The target is the flagellar hook-basal body complex protein FliE from Azospirillum.

Target sequence: MSAANGTDAVAASAESDFGGFLDKSISQAVDTLKESERVSLAAVSGKASAQDVVRSVLAAEMTVQSVVAIRDKMVQAYQEIMRIAV

Starting binder sequence: DDLLKKDIKVIFKNRKKLRIAIIELLEAISTFYSLIQKFPKKEKKDKKDPDKDKKEPIEEIKKAIKKVEKKLKEVKKIWKAIKKRAKALQAA

Predicted structure:
Amino acid sequence: MSAANGTDAVAASAESDFGGFLDKSISQAVDTLKESERVSLAAVSGKASAQDVVRSVLAAEMTVQSVVAIRDKMVQAYQEIMRIAV
Amino acid sequence: DDLLKKDIKVIFKNRKKLRIAIIELLEAISTFYSLIQKFPKKEKKDKKDPDKDKKEPIEEIKKAIKKVEKKLKEVKKIWKAIKKRAKALQAA
């Protein structure tokens, strides 16, 4: 954690960490799912094996779980807002 | 060739649906995040209707979270179907 420009916007870093995490998660999810789709399509054409399809499904599981984890953090933020708004 | 291709085609179709559902879910989460960022800054207490000021932002946030929950349900359903087919391929 090096502070190259001093301020490094600590508050923006905390908010940016969640926003940046969300943006990165979207890009990674799209890329991973597109690759998995290509493997399935190749298997339909006989260019990939059923084992390749199974492996690509298993590899995508972490992507799906990451998306669910993002929703869990959203619920935590929602609960904090409801506490303040009351 | 026949049974394996059928399962693989089902997986391919559901993966496309999954990608679309995940994109929609993440867009709904992004909308919720934008609403949360706007919520703490309310310097509009000098309105004619102070009771109404707190309800509108909360209702928008509630609406956004319901949309997120709906999209998450779709994602889980599609993912469960994909995993079921992949297990059948693996067990064969």

All structures and outcomes described here are computed, so each statement about affinity is a prediction rather than a measurement.

The first mutant, K62P, leaves predicted affinity about the same. K62, in the binder's second helix, only grazes target Y78, and the proline makes no lasting contact. The binder's F39 and I58 lose target A85 and its I65 loses target M74, while its I22 gains target V67. Proline usually disturbs a helix, but the model tolerates it here. The starting design remains the running best.

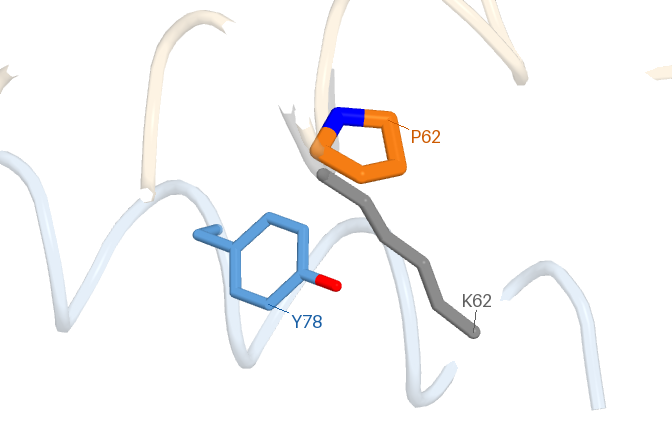
K62P is shown near target Y78, with the old side chain in gray, the new one in orange and target residues in blue. Dashes in these pictures mark polar contacts in a single prediction; some don't hold up in repeat predictions, and the text doesn't count them.

With F32I/I61L, predicted binding is essentially unchanged. In the binder's first helix, F32 lies against target M74 and Y78, and the smaller isoleucine keeps only M74. In the second helix, leucine covers target Y78 as I61 did. Both positions stay hydrophobic, which probably suits this greasy patch, but neither mutation is kept.

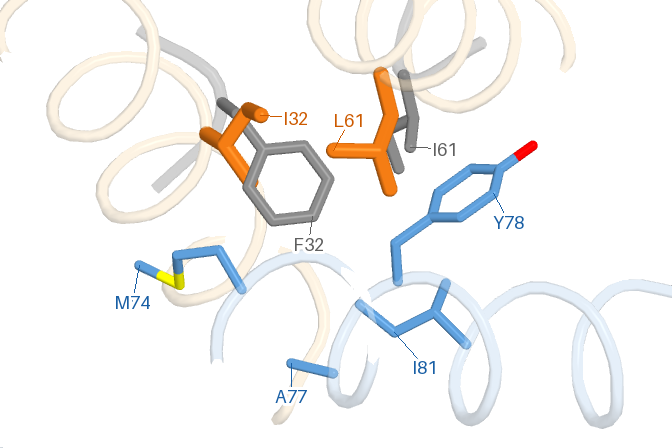
F32I/I61L is shown with target M74, A77, Y78 and I81.

L26G/I36F also has little effect on predicted affinity. Glycine gives up most of binder L26's contact with target I26, while phenylalanine at binder position 36 keeps target I81 and extends to A77. A loss at one site may offset a gain at the other, although the pair does not separate them. The running best is unchanged.

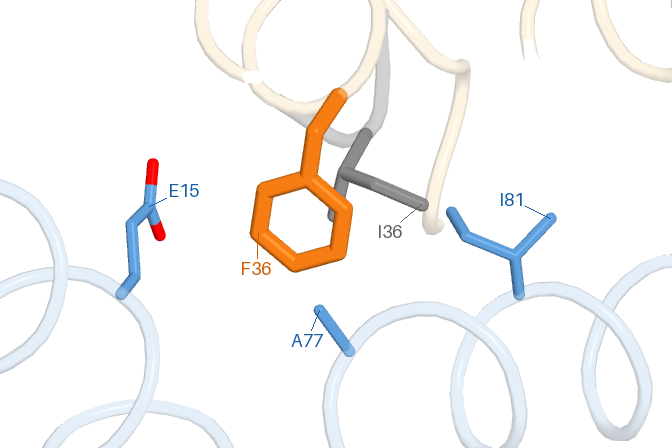
I36F is shown with target E15, A77 and I81.

Predicted affinity decreases with K5E/I11R, and the mutant is set aside. Binder K5 has no stable contact with the target, whereas binder I11 rests on target V53. The mutant cannot be placed with confidence, so its contacts are unknown. Putting a charged arginine against a valine is a plausible cause, but the charge reversal at position 5 may contribute.

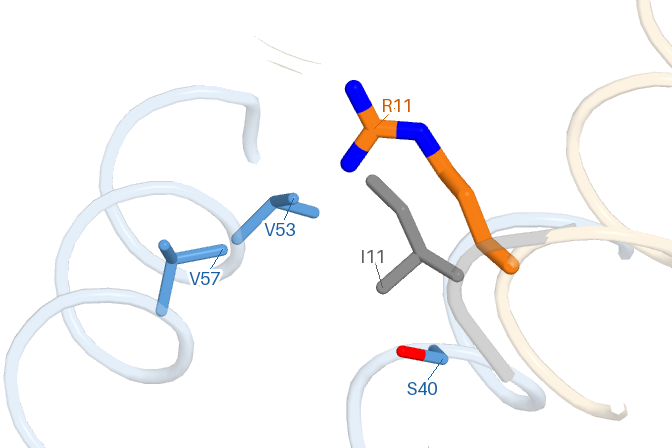
I11R is shown with target S40, V53 and V57.

S30T makes no appreciable difference to predicted binding. Binder S30 sits at the fringe of target L22, and threonine brushes both L22 and I26. The added methyl group apparently buries too little surface to matter, and the mutation is not retained.

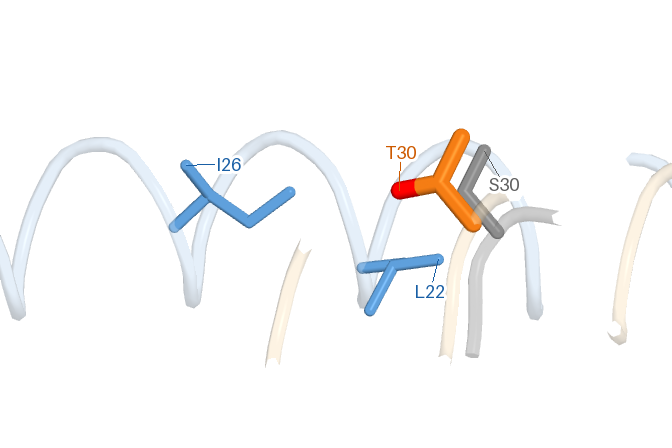
S30T is shown with target L22 and I26.

For K5I/I58P, predicted affinity holds steady. Binder position 5 has no lasting target contact with either side chain. Binder I58 meets target M82 and A85, and proline gives up both, while the binder's loop residue F39 loses target I81 and A85. This suggests that packing at the target's C-terminal end contributes little. The starting design stays in place.

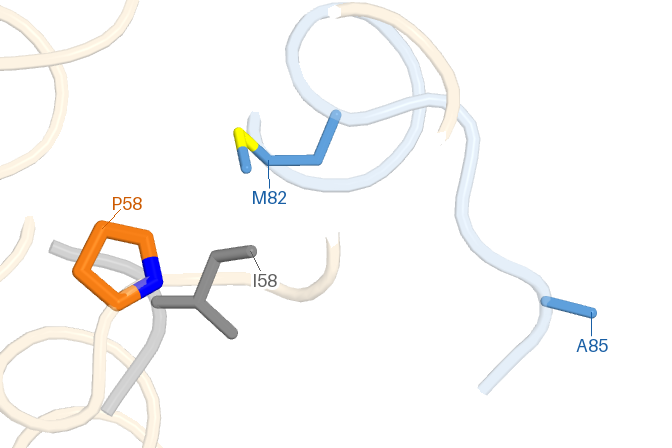
I58P is shown with target M82 and A85.

R19E/K83R gives weaker predicted binding and is dropped. Binder R19 lies along target L33 and forms a salt bridge with target E37, while binder K83 only skims target E61. No reliable complex emerges for the mutant. Glutamate at position 19 would replace an attraction to E37 with a repulsion, a likelier explanation than the conservative K83R, though neither is tested alone.

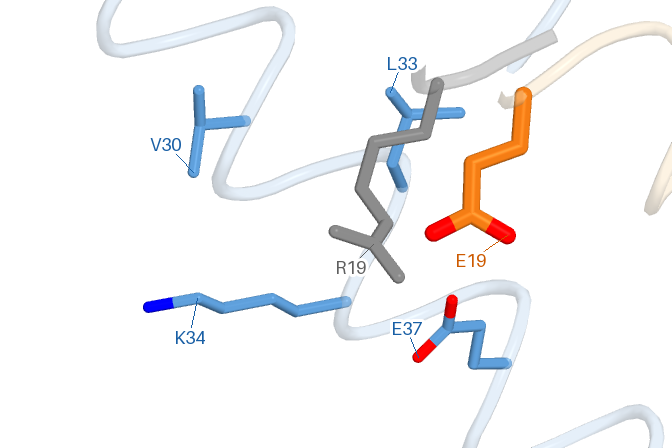
R19E is shown with target V30, L33, K34 and E37.

Predicted affinity falls sharply with K16D/L89E, which is also discarded. Binder K16 is at the edge of target E37, and binder L89 covers target V53 and V54. The mutant's binding mode is uncertain. Either mutation could be responsible, since aspartate brings a negative charge near E37 and glutamate puts one where a leucine covered nonpolar surface.

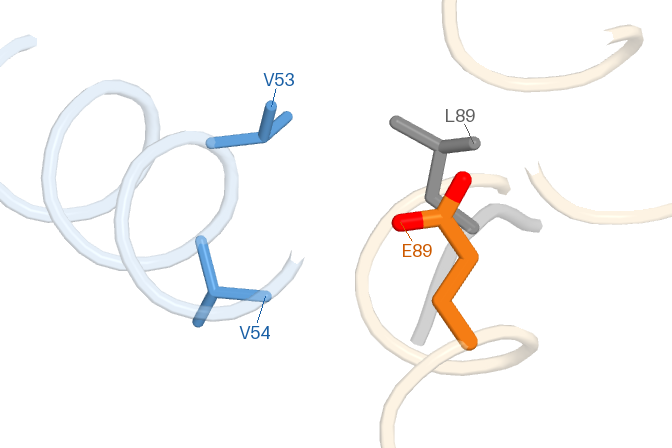
L89E is shown with target V53 and V54.

F39P/K83P produces a large decrease in predicted affinity and is not kept. Binder F39 reaches from the loop to target I81 and A85, and binder K83 has only its marginal contact with target E61. The model finds no dependable placement for this mutant. Because F39's contacts disappear in K5I/I58P without penalty, a distorted backbone seems the better explanation, perhaps from proline 83 in the helical stretch that presents binder W79, I82 and A86.

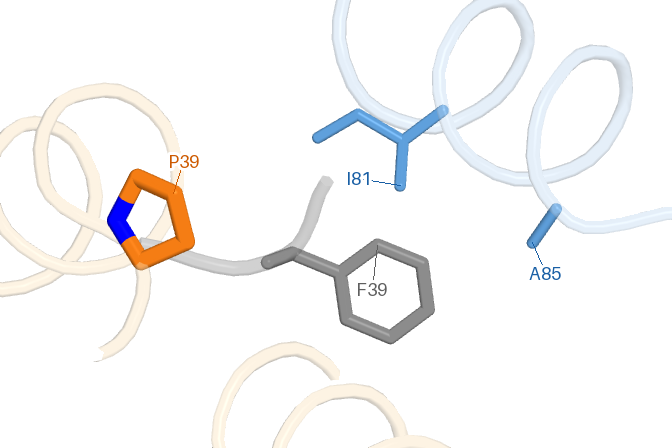
F39P is shown with target I81 and A85.

K5R/Y33R leaves predicted binding much as it was. Binder position 5 again makes no stable contact. Binder Y33 hydrogen-bonds to the backbone of target E15 and lies against target F18 and G19. Arginine keeps F18 and G19, adds L22 and forms salt bridges with target E15 and D23. These bridges bring no net benefit, possibly because water competes for charges at the rim of an interface. The running best stands.

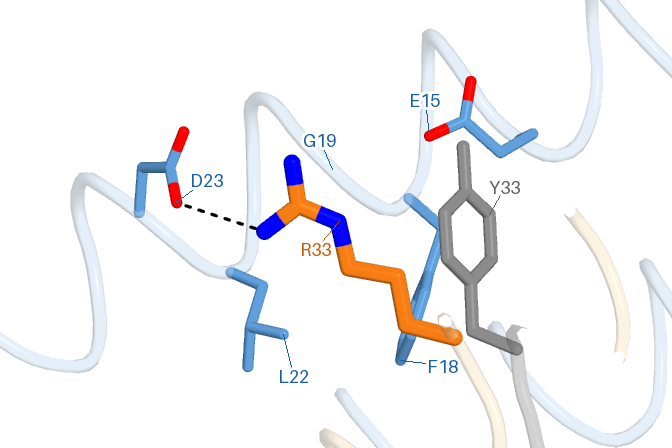
Y33R is shown with target E15, F18, G19, L22 and D23.

Predicted affinity is similarly unmoved by I8K/L18N. Lysine at binder position 8 keeps the isoleucine's contacts with target A43, V44 and A50, presumably through its aliphatic stem. Binder L18 makes only glancing contact with target L33 and V64, and asparagine still brushes L33. Nearby, binder R15 rearranges its hydrogen bonds, losing the one to target S40 among others. Neither mutation is carried forward.

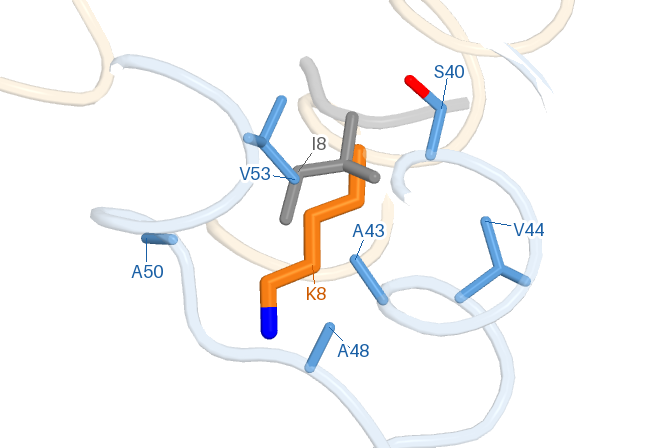
I8K is shown with target S40, A43, V44, A48, A50 and V53.

L4F yields no real change in predicted affinity. Neither leucine nor phenylalanine at this position near the binder's N-terminus engages the target consistently, so the ring appears to have nothing to bury against. The mutation is not adopted.

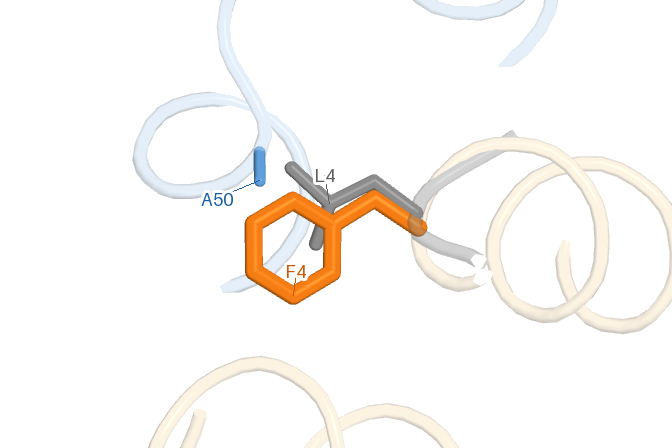
L4F is shown with target A50.

With R15L, predicted affinity increases greatly. Binder R15, in the first helix, lies against target S36, S56 and V57 and hydrogen-bonds to target S36, S40 and S56. Leucine gives up those bonds and rests on target S36 and E37. Around it, binder I8 gains target S40, and binder F12 and K16 both gain target E37, although binder I22 loses target L33. A likely reading is that neutral serines compensate poorly for burying arginine's charge, and that the compact leucine lets the helix settle against the target. This mutant becomes the running best.

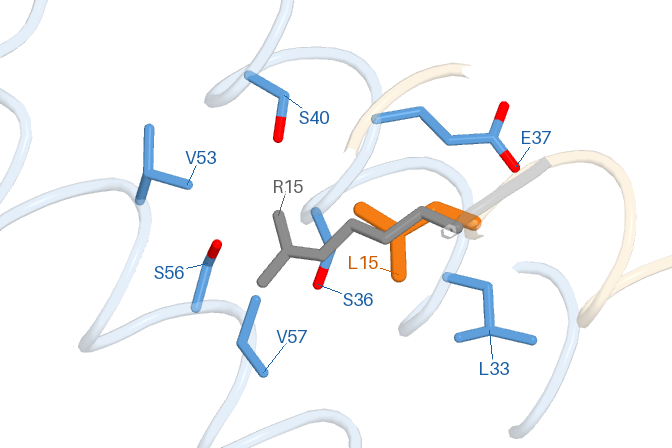
R15L is shown with target L33, S36, E37, S40, V53, S56 and V57.

On that background, L25E/P50H makes predicted binding stronger still. Glutamate at binder position 25 keeps the leucine's contact with target V67, and binder position 50 has no stable target contact as proline or histidine. Elsewhere, binder K62 gains target Y78, binder V68 loses target M74, and binder K76 comes close to the like-charged target R71. The contacts do not explain the gain, and it cannot be assigned to either mutation. Both join R15L in the running best.

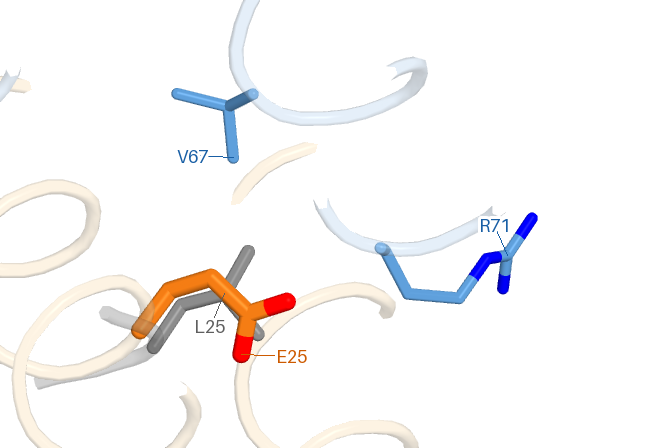
L25E is shown with target V67 and R71.

Predicted affinity falls when L72Q is added. Binder L72, in the second helix, lies against target R71, and glutamine keeps that contact without forming a hydrogen bond. Binder L18 and R19 lose target V64 and V30, respectively, while other nonpolar contacts appear. Leucine may simply be the better partner for the aliphatic part of the arginine. The running best keeps L72.

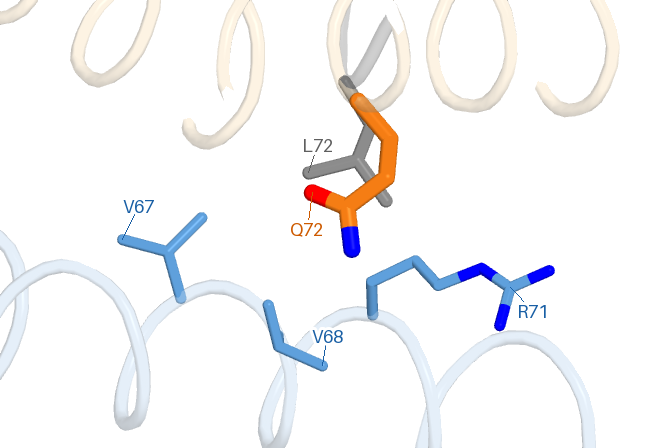
L72Q is shown with target V67, V68 and R71.

I65F leaves predicted affinity level with the running best. Binder I65 contacts target Y78, and phenylalanine keeps this contact and reaches target V75. The site seems to have room for a larger hydrophobic group without rewarding it, and the mutation is not kept.

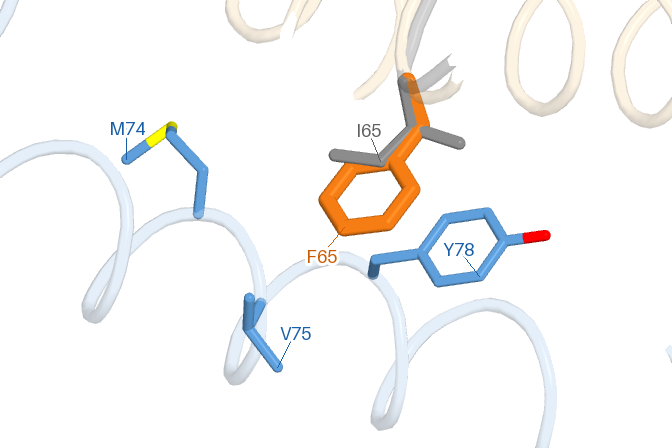
I65F is shown with target M74, V75 and Y78.

The best design overall is R15L/L25E/P50H, with a confidently modelled interface and far stronger predicted binding than the starting design.

Final binder sequence: DDLLKKDIKVIFKNLKKLRIAIIEELEAISTFYSLIQKFPKKEKKDKKDHDKDKKEPIEEIKKAIKKVEKKLKEVKKIWKAIKKRAKALQAA

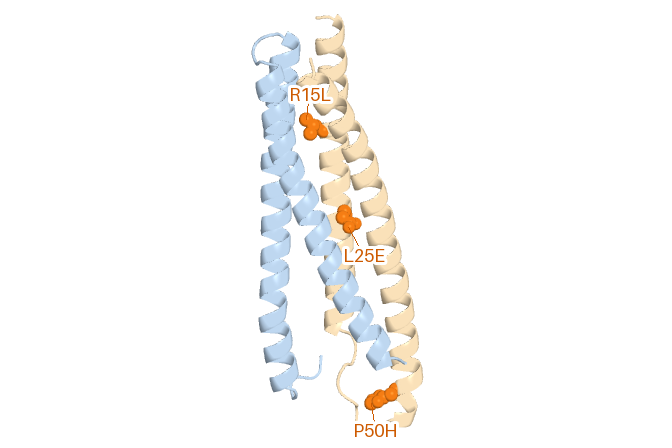
The final complex is shown with the target in pale blue, the binder in pale orange and the side chains that differ from the start as orange spheres.

For FliE, the predictions favor a long, mostly hydrophobic face built from two helices. The clearest preference is for leucine over arginine at binder position 15, against target S36 and E37, with binder F12 alongside on target E37, S40 and L41. Binder I11 and L89 cover the target patch around V53 and V54, binder W79 spans target V57 to V64, and binder I29, F32, I61 and I65 cover the region from target I70 to Y78. Leucine is preferred to glutamine at binder position 72, against target R71. Binder R19 and E69 supply salt bridges to target E37 and R71, and binder E25 and H50 are favored as a pair, for reasons that remain unclear.

The predictions argue against charged residues at binder positions 11 and 89, acidic residues at 16 and 19, and prolines at 39 and 83, although each was tested only alongside another mutation. Extra bulk at binder positions 4, 30 and 65 and new salt bridges from position 33 bring no predicted gain.